Biochemist: This site is crowded with arginines, which combine a positive charge, hydrogen-bond donors and a long aliphatic stem. How should a binder meet such a surface? The target is a bacterial CdiA-CT RNase A domain-containing protein from Cyanophyceae, and the design is an 83-residue minibinder.

Target sequence: MLTHWKQSLAKSAGLLAVLTLVQSLYFTQSASAQCVPSNFSSNWLQRQEYLGGHTIDRHVGKSDQQLVDRLINAPRISAASTYSDLGTAATNIQAALRANRNRLNSWVLDAARGEKRAVNYRAREVVGRVASRPASMSNISNSRKLRAVMKKTAKGDCLLLTSYPAR

Starting binder: QKKYKDLKEFIKAFQENPKPATEEEKEEFMHQLMGDAIQAAGDDDGENSDARFTDADFEKFIKENFPPEHQEFLREQYKKYKQ

A model of the two together, with the target as the first chain:
């Protein structure tokens, strides 16, 4: 009895390990080389940042003073901007990518690895603030417009390299 | 009329600054330029999503909006941006 159920448990554990391995390989293979994913995970934007994107670090939750300071410290950029918060960024970037899905998914098929593609989007709400030159606390305005820059990865899909409110 | 005046002024400052541009500055400049170029090609809100942005679209954008003395610099930055 003990020997029989131990053999049954070992066979079941081995079968479960094979099924999980096959499911893992299947999910990997069925993950298409799409630029815009079919579904966005709840941590999708943070994952982009972890994988090498700069959206959160440069363009989320910045104060007006931080925007002015960025214009001062980087004299060759024309604007500095921020999404109001992480939730606003994630929601509106995903809407921008959905609106540009066909364009981005078609582009990624022909793009070289490392190639970049920008898209524009006009949101239905204010998404953040844009500081322009001359660099001043009085030269910052709300915006509903945003840009997203995708990069073709070595795997053949896309990374959100950066995204920011624009004028 | 005065489209992209700020960007034209920053190209001049970009070229005339005695300190070399940082890689971050080059990338951010090109993100803003490419966003403007794509918008000028009529691709500003995700509608007409089947249109591609081509090298010819970029060439048209710089010829229409920038004086010849800036155009070669912009072609060079565009080549780097694509790589």
């Amino acid at each position: 009895m003990l020997t029989h159920w131990k053999q049954s448990l070992a066979k079941s554990a081995g079968l479960l390990a094979v099924l999980t391995l096959v499911q893992s390989l299947y999910f990997t293979q069925s993950a298409s080389a799409q630029c815009v994913p079919s579904n966005f995970s709840s941590n999708w934007l943070q994952r982009q940042e972890y994988l090498g994107g700069h959206t959160i670090d440069r363009h989320v939750g910045k104060s007006d003073q931080q925007l002015v300071d960025r214009l001062i410290n980087a004299p060759r950029i024309s604007a500095a901007s921020t999404y109001s918060d992480l939730g606003t960024a994630a929601t509106n970037i995903q809407a921008a990518l959905r609106a540009n899905r066909n364009r981005l998914n078609s582009w990624v098929l022909d793009a070289a690895r490392g190639e970049k593609r920008a898209v524009n989007y006009r949101a239905r709400e204010v998404v953040g603030r844009v500081a322009s030159r001359p660099a001043s606390m009085s030269n910052i305005s709300n915006s509903r417009k945003l840009r997203a820059v995708m990069k073709k990865t070595a795997k053949g899909d896309c990374l959100l390299l950066t995204s920011y409110p624009a004028r | 009329q005065k489209k992209y005046k700020d960007l034209k002024e920053f190209i001049k400052a970009f070229q005339e600054n005695p300190k070399p541009a940082t890689e971050e500055e080059k990338e951010e400049f090109m993100h803003q330029l490419m966003g403007d170029a794509i918008q000028a090609a009529g691709d500003d809100d995700g509608e007409n999503s089947d249109a591609r942005f081509t090298d010819a679209d970029f060439e048209k954008f710089i010829k229409e909006n920038f004086p010849p003395e800036h155009q070669e610099f912009l072609r060079e930055q565009y080549k780097k941006y694509k790589q």

Structural biologist: All the structures and binding effects I describe are computed, not measured in a laboratory. The binder starts with its second helix across the site, flanked by its first helix and loops. Each trial makes substitutions in the best design so far and is compared with it.

Biochemist: The first trial changes aspartate 36 to valine in helix 2 and glutamate 47 to lysine in the following loop. What happens?

Structural biologist: Predicted affinity decreases sharply, and the starting design stays. Asp36 forms a salt bridge with target Arg147, while Glu47 only grazes target Arg103. The variant cannot be placed reliably. Removing acids and adding a lysine near arginines plausibly hurts, but the two effects cannot be separated.

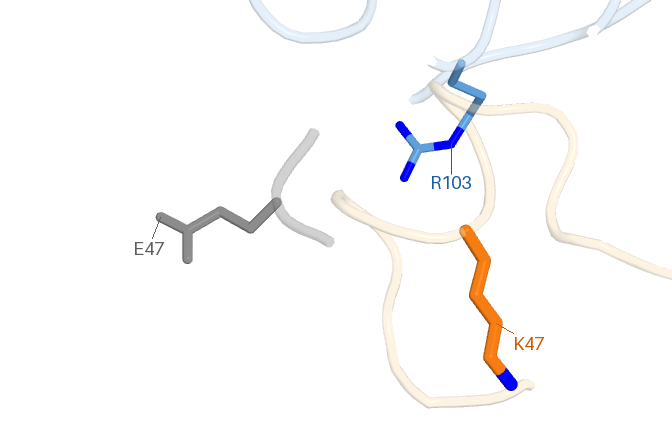
Glutamate 47 to lysine near target Arg103, overlaid on the earlier pose, with the old side chain gray, the new one orange and the target blue. Dashes in these pictures mark polar contacts in a single prediction; the text counts only contacts that most of the models share.

Biochemist: What about alanine 21 to leucine with aspartate 43 to isoleucine, in the loops on either side of helix 2?

Structural biologist: That pair is predicted to be strongly deleterious and is dropped. Ala21 rests against target Arg76, and Asp43 pairs with target Arg103 and Arg117. No dependable complex emerges, so crowding at 21 and lost charge pairing at 43 are only possibilities.

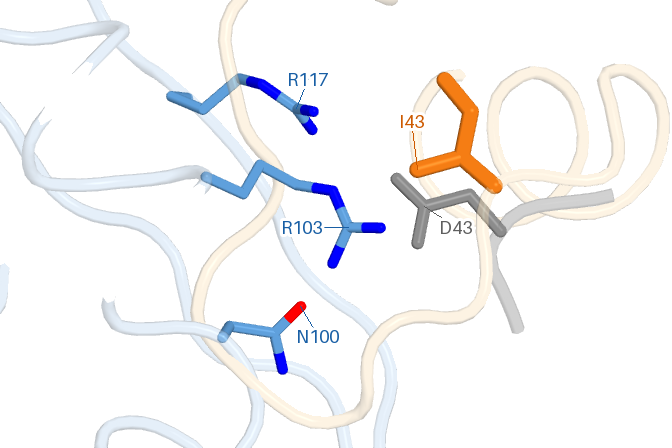
Aspartate 43 to isoleucine, overlaid on the earlier pose, with target Asn100, Arg103 and Arg117.

Biochemist: And aspartate 36 to serine with glutamate 47 to aspartate?

Structural biologist: Predicted affinity again decreases greatly, so neither is kept. The binding geometry is uncertain. Since position 47 stays acidic this time, I suspect the loss of the bridge from Asp36 to target Arg147, which neither serine nor valine can form.

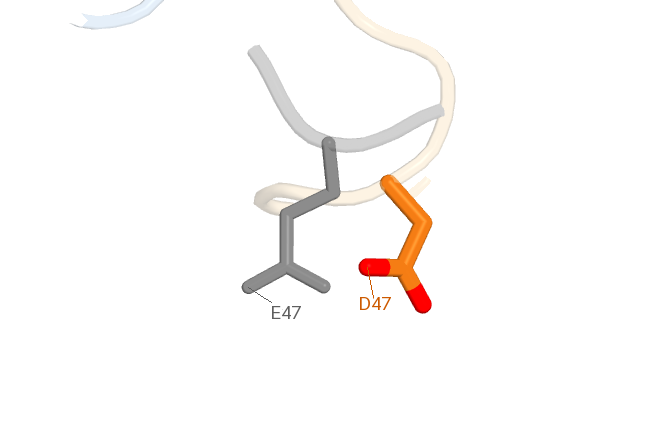
Glutamate 47 to aspartate, overlaid on the earlier pose, with no target residue near enough to draw.

Biochemist: How do the loop neighbours aspartate 43 to glutamine and aspartate 44 to alanine fare?

Structural biologist: Together they are predicted to be beneficial, and both carry forward. Gln43 trades the salt bridges for a hydrogen bond to target Arg117. Asp44 has no stable partner, whereas Ala44 brushes target Arg103, and binder Asn48 now meets target Asn102. The loop may settle better with less crowded negative charge, though neither substitution can claim the credit alone.

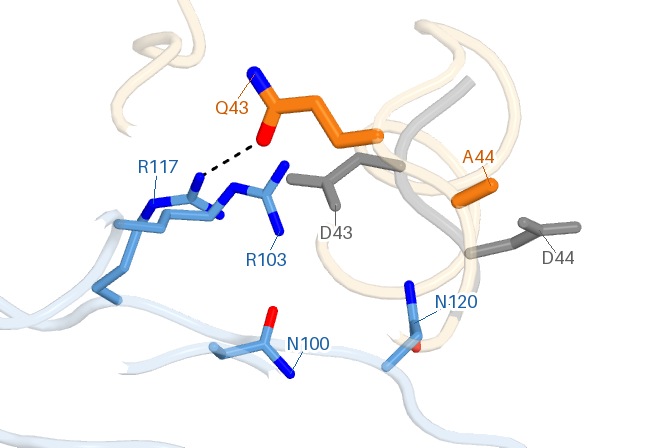
Aspartate 43 to glutamine and aspartate 44 to alanine, with target Asn100, Arg103, Arg117 and Asn120.

Biochemist: What does alanine 21 to threonine do by itself?

Structural biologist: It causes a large decrease in predicted affinity, so alanine stays. The variant has no trustworthy placement. A branched side chain may not fit where alanine's methyl touches target Arg76, which would also agree with the leucine trial.

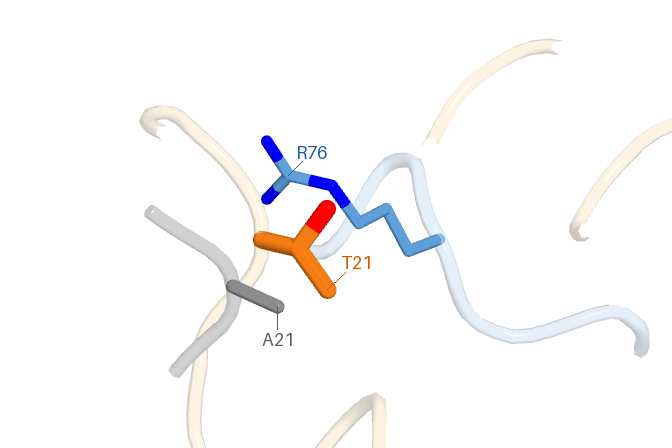
Alanine 21 to threonine, overlaid on the earlier pose, beside target Arg76.

Biochemist: And phenylalanine 14 to isoleucine, in helix 1?

Structural biologist: That is predicted to be neutral, and Phe14 remains. Either side chain lies against target Arg76, suggesting that a ring is unnecessary. Elsewhere, binder Ala13 and Asn17 reach target Pro75 and binder Glu24 bridges to target Arg58, while binder Glu25 loses touch with target Ile77.

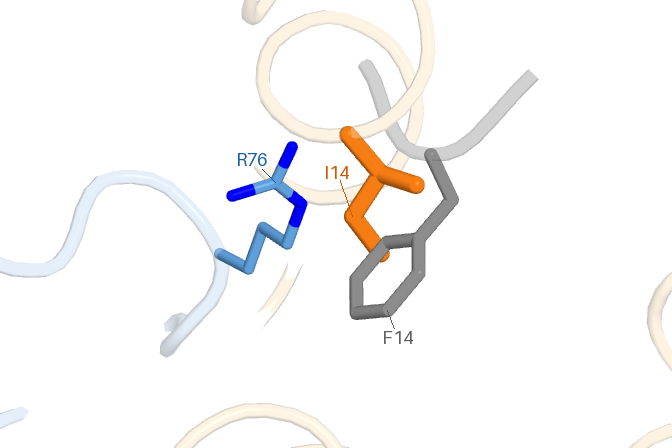
Phenylalanine 14 to isoleucine beside target Arg76.

Biochemist: Next is glutamine 43 to arginine with aspartate 45 to alanine. What is the result?

Structural biologist: Predicted affinity decreases steeply, and both are discarded. Gln43 hydrogen-bonds to target Arg117, and Asp45 lies against target Asn120, Tyr121 and Arg122. The new contacts are unresolved, but arginine could repel its target neighbours, and alanine could give up useful contact.

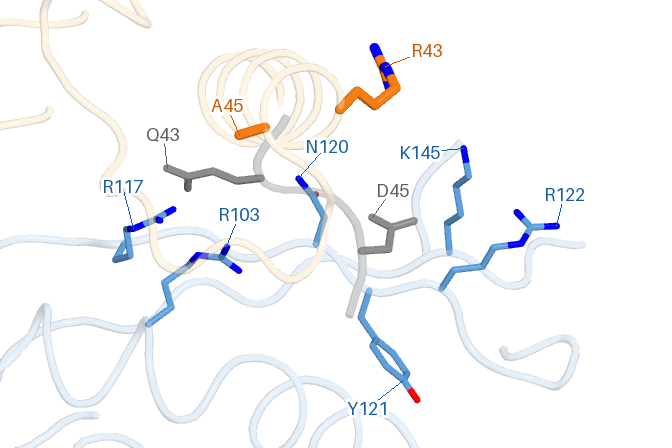
Glutamine 43 to arginine and aspartate 45 to alanine, overlaid on the earlier pose, with target Arg103, Arg117, Asn120, Tyr121 and Arg122.

Biochemist: What about glycine 35 to tryptophan, within helix 2?

Structural biologist: It is predicted to be severely deleterious, so glycine is retained. The Gly35 backbone hydrogen-bonds to Asn120 on a target strand. Such a close approach probably leaves no room for an indole, and the variant finds no convincing position.

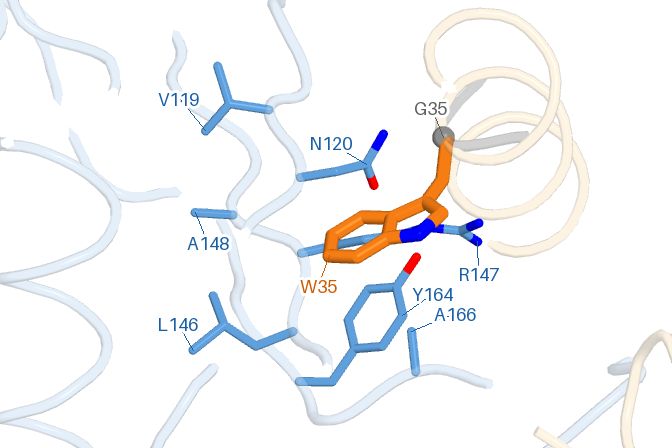
Glycine 35 to tryptophan, overlaid on the earlier pose, with target Val119, Asn120, Arg147 and Tyr164.

Biochemist: And glutamine 32 to glutamate, a turn earlier?

Structural biologist: Predicted affinity increases, making this the best design so far. Gln32 hydrogen-bonds to target Ser78 and, through its backbone, to target Arg147. Glu32 keeps the backbone bond, adds a salt bridge to Arg147, and exchanges Ser78 for packing and hydrogen bonding with target Tyr164. The likely advantage is a complementary charge with almost the same shape.

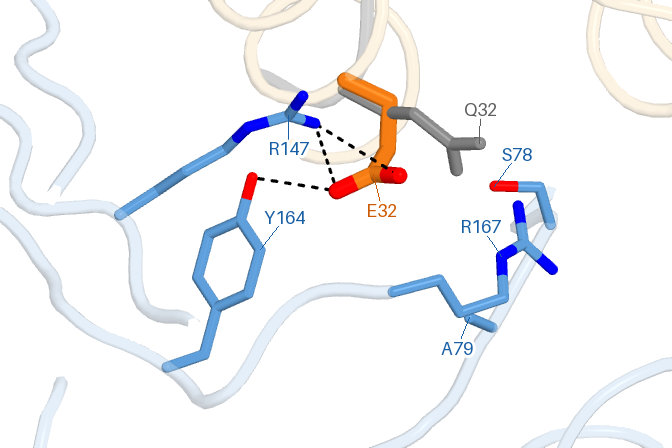
Glutamine 32 to glutamate, with target Ser78, Ala79, Arg147, Tyr164 and Arg167.

Biochemist: How about glutamate 28 to lysine in helix 2, plus tyrosine 81 to lysine in helix 4?

Structural biologist: The combination is predicted to be highly deleterious and is set aside. Glu28 bridges target Arg58 and Arg70, while Tyr81 leans on target Lys116. Both lysines would face positive charges, so repulsion is plausible, though there is no reliable complex to inspect.

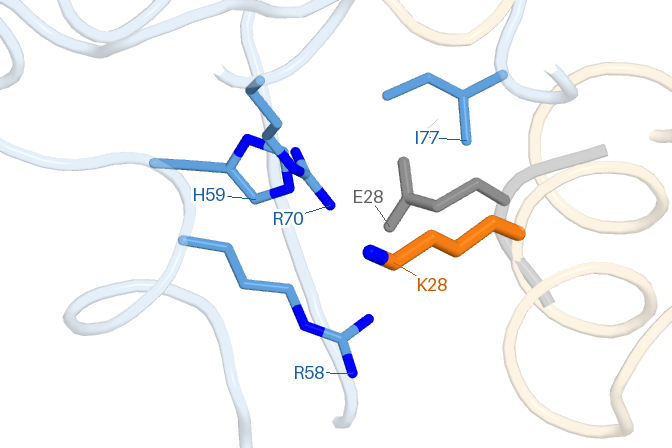
Glutamate 28 to lysine, overlaid on the earlier pose, with target Arg58, His59, Arg70 and Ile77.

Biochemist: What follows from glutamate 25 to tyrosine and isoleucine 38 to lysine, near opposite ends of helix 2?

Structural biologist: A large decrease in predicted affinity, so neither carries forward. Glu25 holds target Arg76 by both a salt bridge and a hydrogen bond to its backbone, and Ile38 touches target Ala118. The variant's placement is unclear. Losing the acid could be responsible, as could putting a charge at a nonpolar contact.

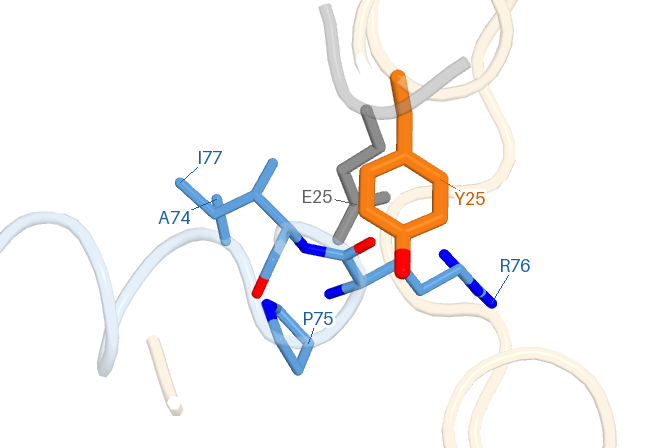
Glutamate 25 to tyrosine, overlaid on the earlier pose, with target Ala74, Pro75, Arg76 and Ile77.

Biochemist: And aspartate 6 to asparagine in helix 1, with glutamate 32 to aspartate?

Structural biologist: These are predicted to be strongly deleterious, and both are dropped. Asn6 loses aspartate's salt bridge to target Arg167 and merely skims target Ser78. Asp32 still reaches target Arg147 and Tyr164, but the binder shifts, and its Phe10 leaves target Ser78 and Arg133. The shorter acid may pull the helix out of position, or the missing charge at 6 may loosen it.

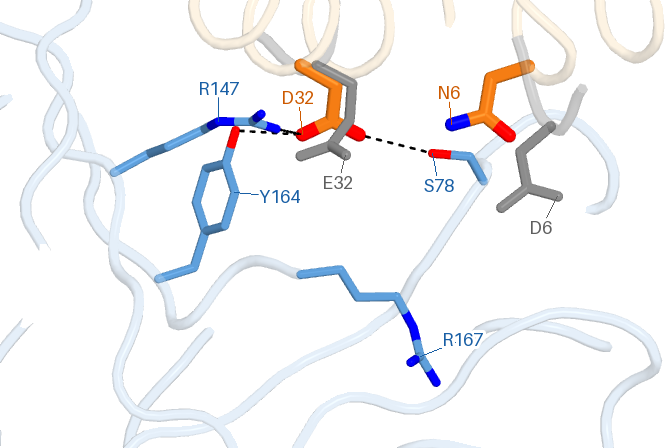
Aspartate 6 to asparagine and glutamate 32 to aspartate, with target Ser78, Arg147, Tyr164 and Arg167.

Biochemist: What about glutamate 24 to tryptophan in helix 2, with phenylalanine 53 to tryptophan in a loop?

Structural biologist: Predicted affinity decreases greatly, leaving the best design so far unchanged. Glu24 touches target Arg58 and pairs with target Arg70, whereas Phe53 hardly reaches target Arg117. Without a credible bound arrangement, I cannot distinguish lost charge from excess bulk.

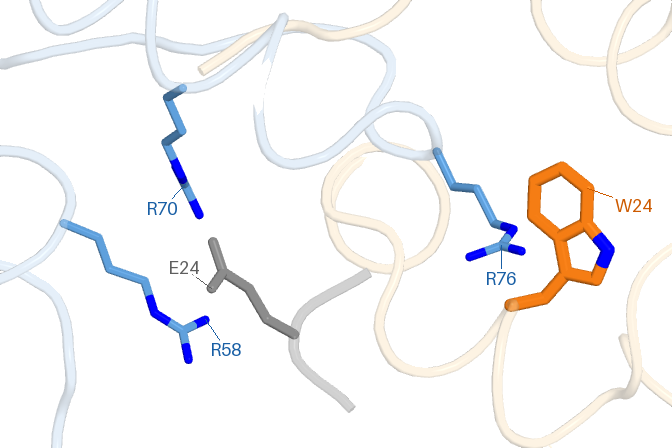
Glutamate 24 to tryptophan, overlaid on the earlier pose, with target Arg58, Arg70 and Arg76.

Biochemist: And phenylalanine 10 to serine in helix 1, with arginine 52 to glutamine in a loop?

Structural biologist: Predicted affinity increases greatly, and both are kept. Phe10 lies against target Arg76, Ile77, Ser78 and Arg133; Ser10 instead hydrogen-bonds to the Arg76 backbone. Arg52 engages target Ser106 and Asp110; Gln52 instead bonds to the backbone of target Arg103 and rests on target Trp107. Backbone recognition and reduced positive charge may outweigh the lost packing and salt bridge, but each substitution's share is unknown.

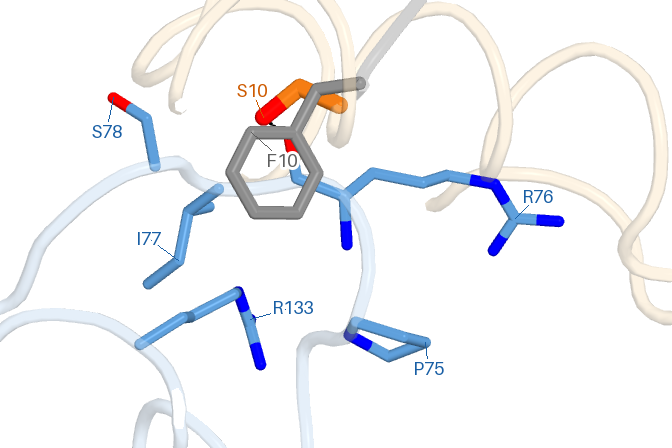
Phenylalanine 10 to serine, with target Pro75, Arg76, Ile77, Ser78 and Arg133.

Biochemist: How does glycine 35 to aspartate do alongside asparagine 48 to serine, in the loop after helix 2?

Structural biologist: The pair is predicted to be very deleterious and is not retained. Asp35 gains a salt bridge to target Arg147, but the backbone bond to target Asn120 disappears, and binder His31 leaves target Thr162 and Tyr164. Ser48 has no lasting contact, whereas Asn48 bonds to the backbone of target Arg101 and Asn102. Either set of losses could matter.

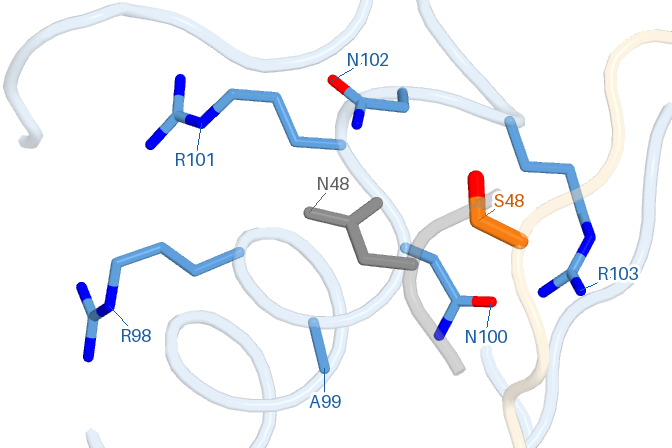
Asparagine 48 to serine, with target Ala99, Arg101, Asn102 and Arg103.

Biochemist: And glycine 35 to aspartate with asparagine 17 to tryptophan, in the loop after helix 1?

Structural biologist: Predicted affinity decreases sharply, so these are dropped too. Trp17 touches target Pro75 and Arg76 but lacks the bond from Asn17's backbone to Arg76. Asp35 bonds to target Asn120 and pairs with target Arg147, while binder Glu32 loses its hold on that arginine. With tryptophan and aspartate both appearing in poorer variants, I infer that position 35 has little room, although aspartate is never tried alone.

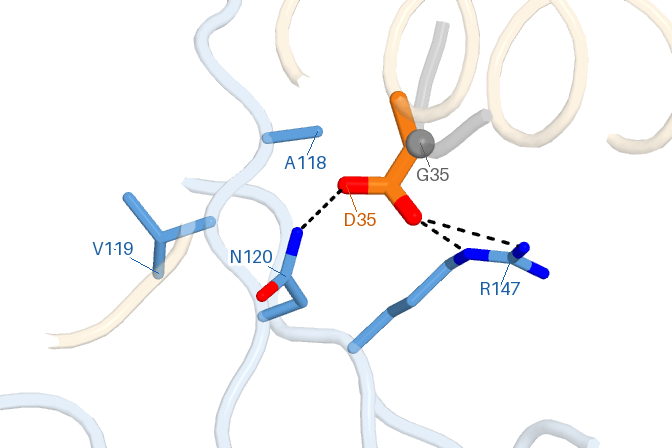
Glycine 35 to aspartate, with target Ala118, Val119, Asn120 and Arg147.

Biochemist: Which design ranks highest overall?

Structural biologist: The one combining phenylalanine 10 to serine, glutamine 32 to glutamate, aspartate 43 to glutamine, aspartate 44 to alanine and arginine 52 to glutamine. Its predicted affinity is far above the starting design's, and its interface is modelled with confidence.

Its sequence is: QKKYKDLKESIKAFQENPKPATEEEKEEFMHELMGDAIQAAGQADGENSDAQFTDADFEKFIKENFPPEHQEFLREQYKKYKQ

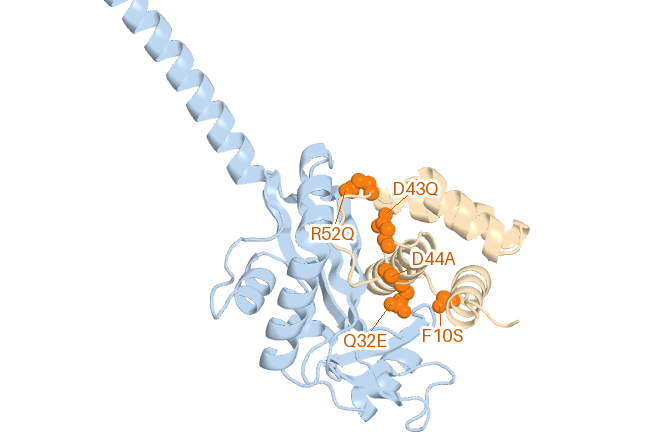
The whole final complex, with the target pale blue, the binder pale orange and side chains that differ from the start as orange spheres.

Biochemist: So what does this target want from a binder?

Structural biologist: The predictions favor a helix with well-placed acids: Glu24 and Glu28 facing target Arg58 and Arg70, Glu25 facing target Arg76, and Glu32 and Asp36 facing target Arg147. Of these, only Glu32 is supported by a single substitution. Binder His31 and Ile38 supply packing, and Asp6 pairs with target Arg167.

Around that helix, they favor neutral polar residues: Ser10, Asn48 and Gln52 bonding to the target's backbone, and Gln43 to its arginines. Position 14 accepts either hydrophobic residue tried. They argue against enlarging Ala21 or Gly35, removing the helix's paired acids, or aiming positive charges at the site. Even among so many arginines, an extra acid appears useful only where it fits without disturbing its neighbours.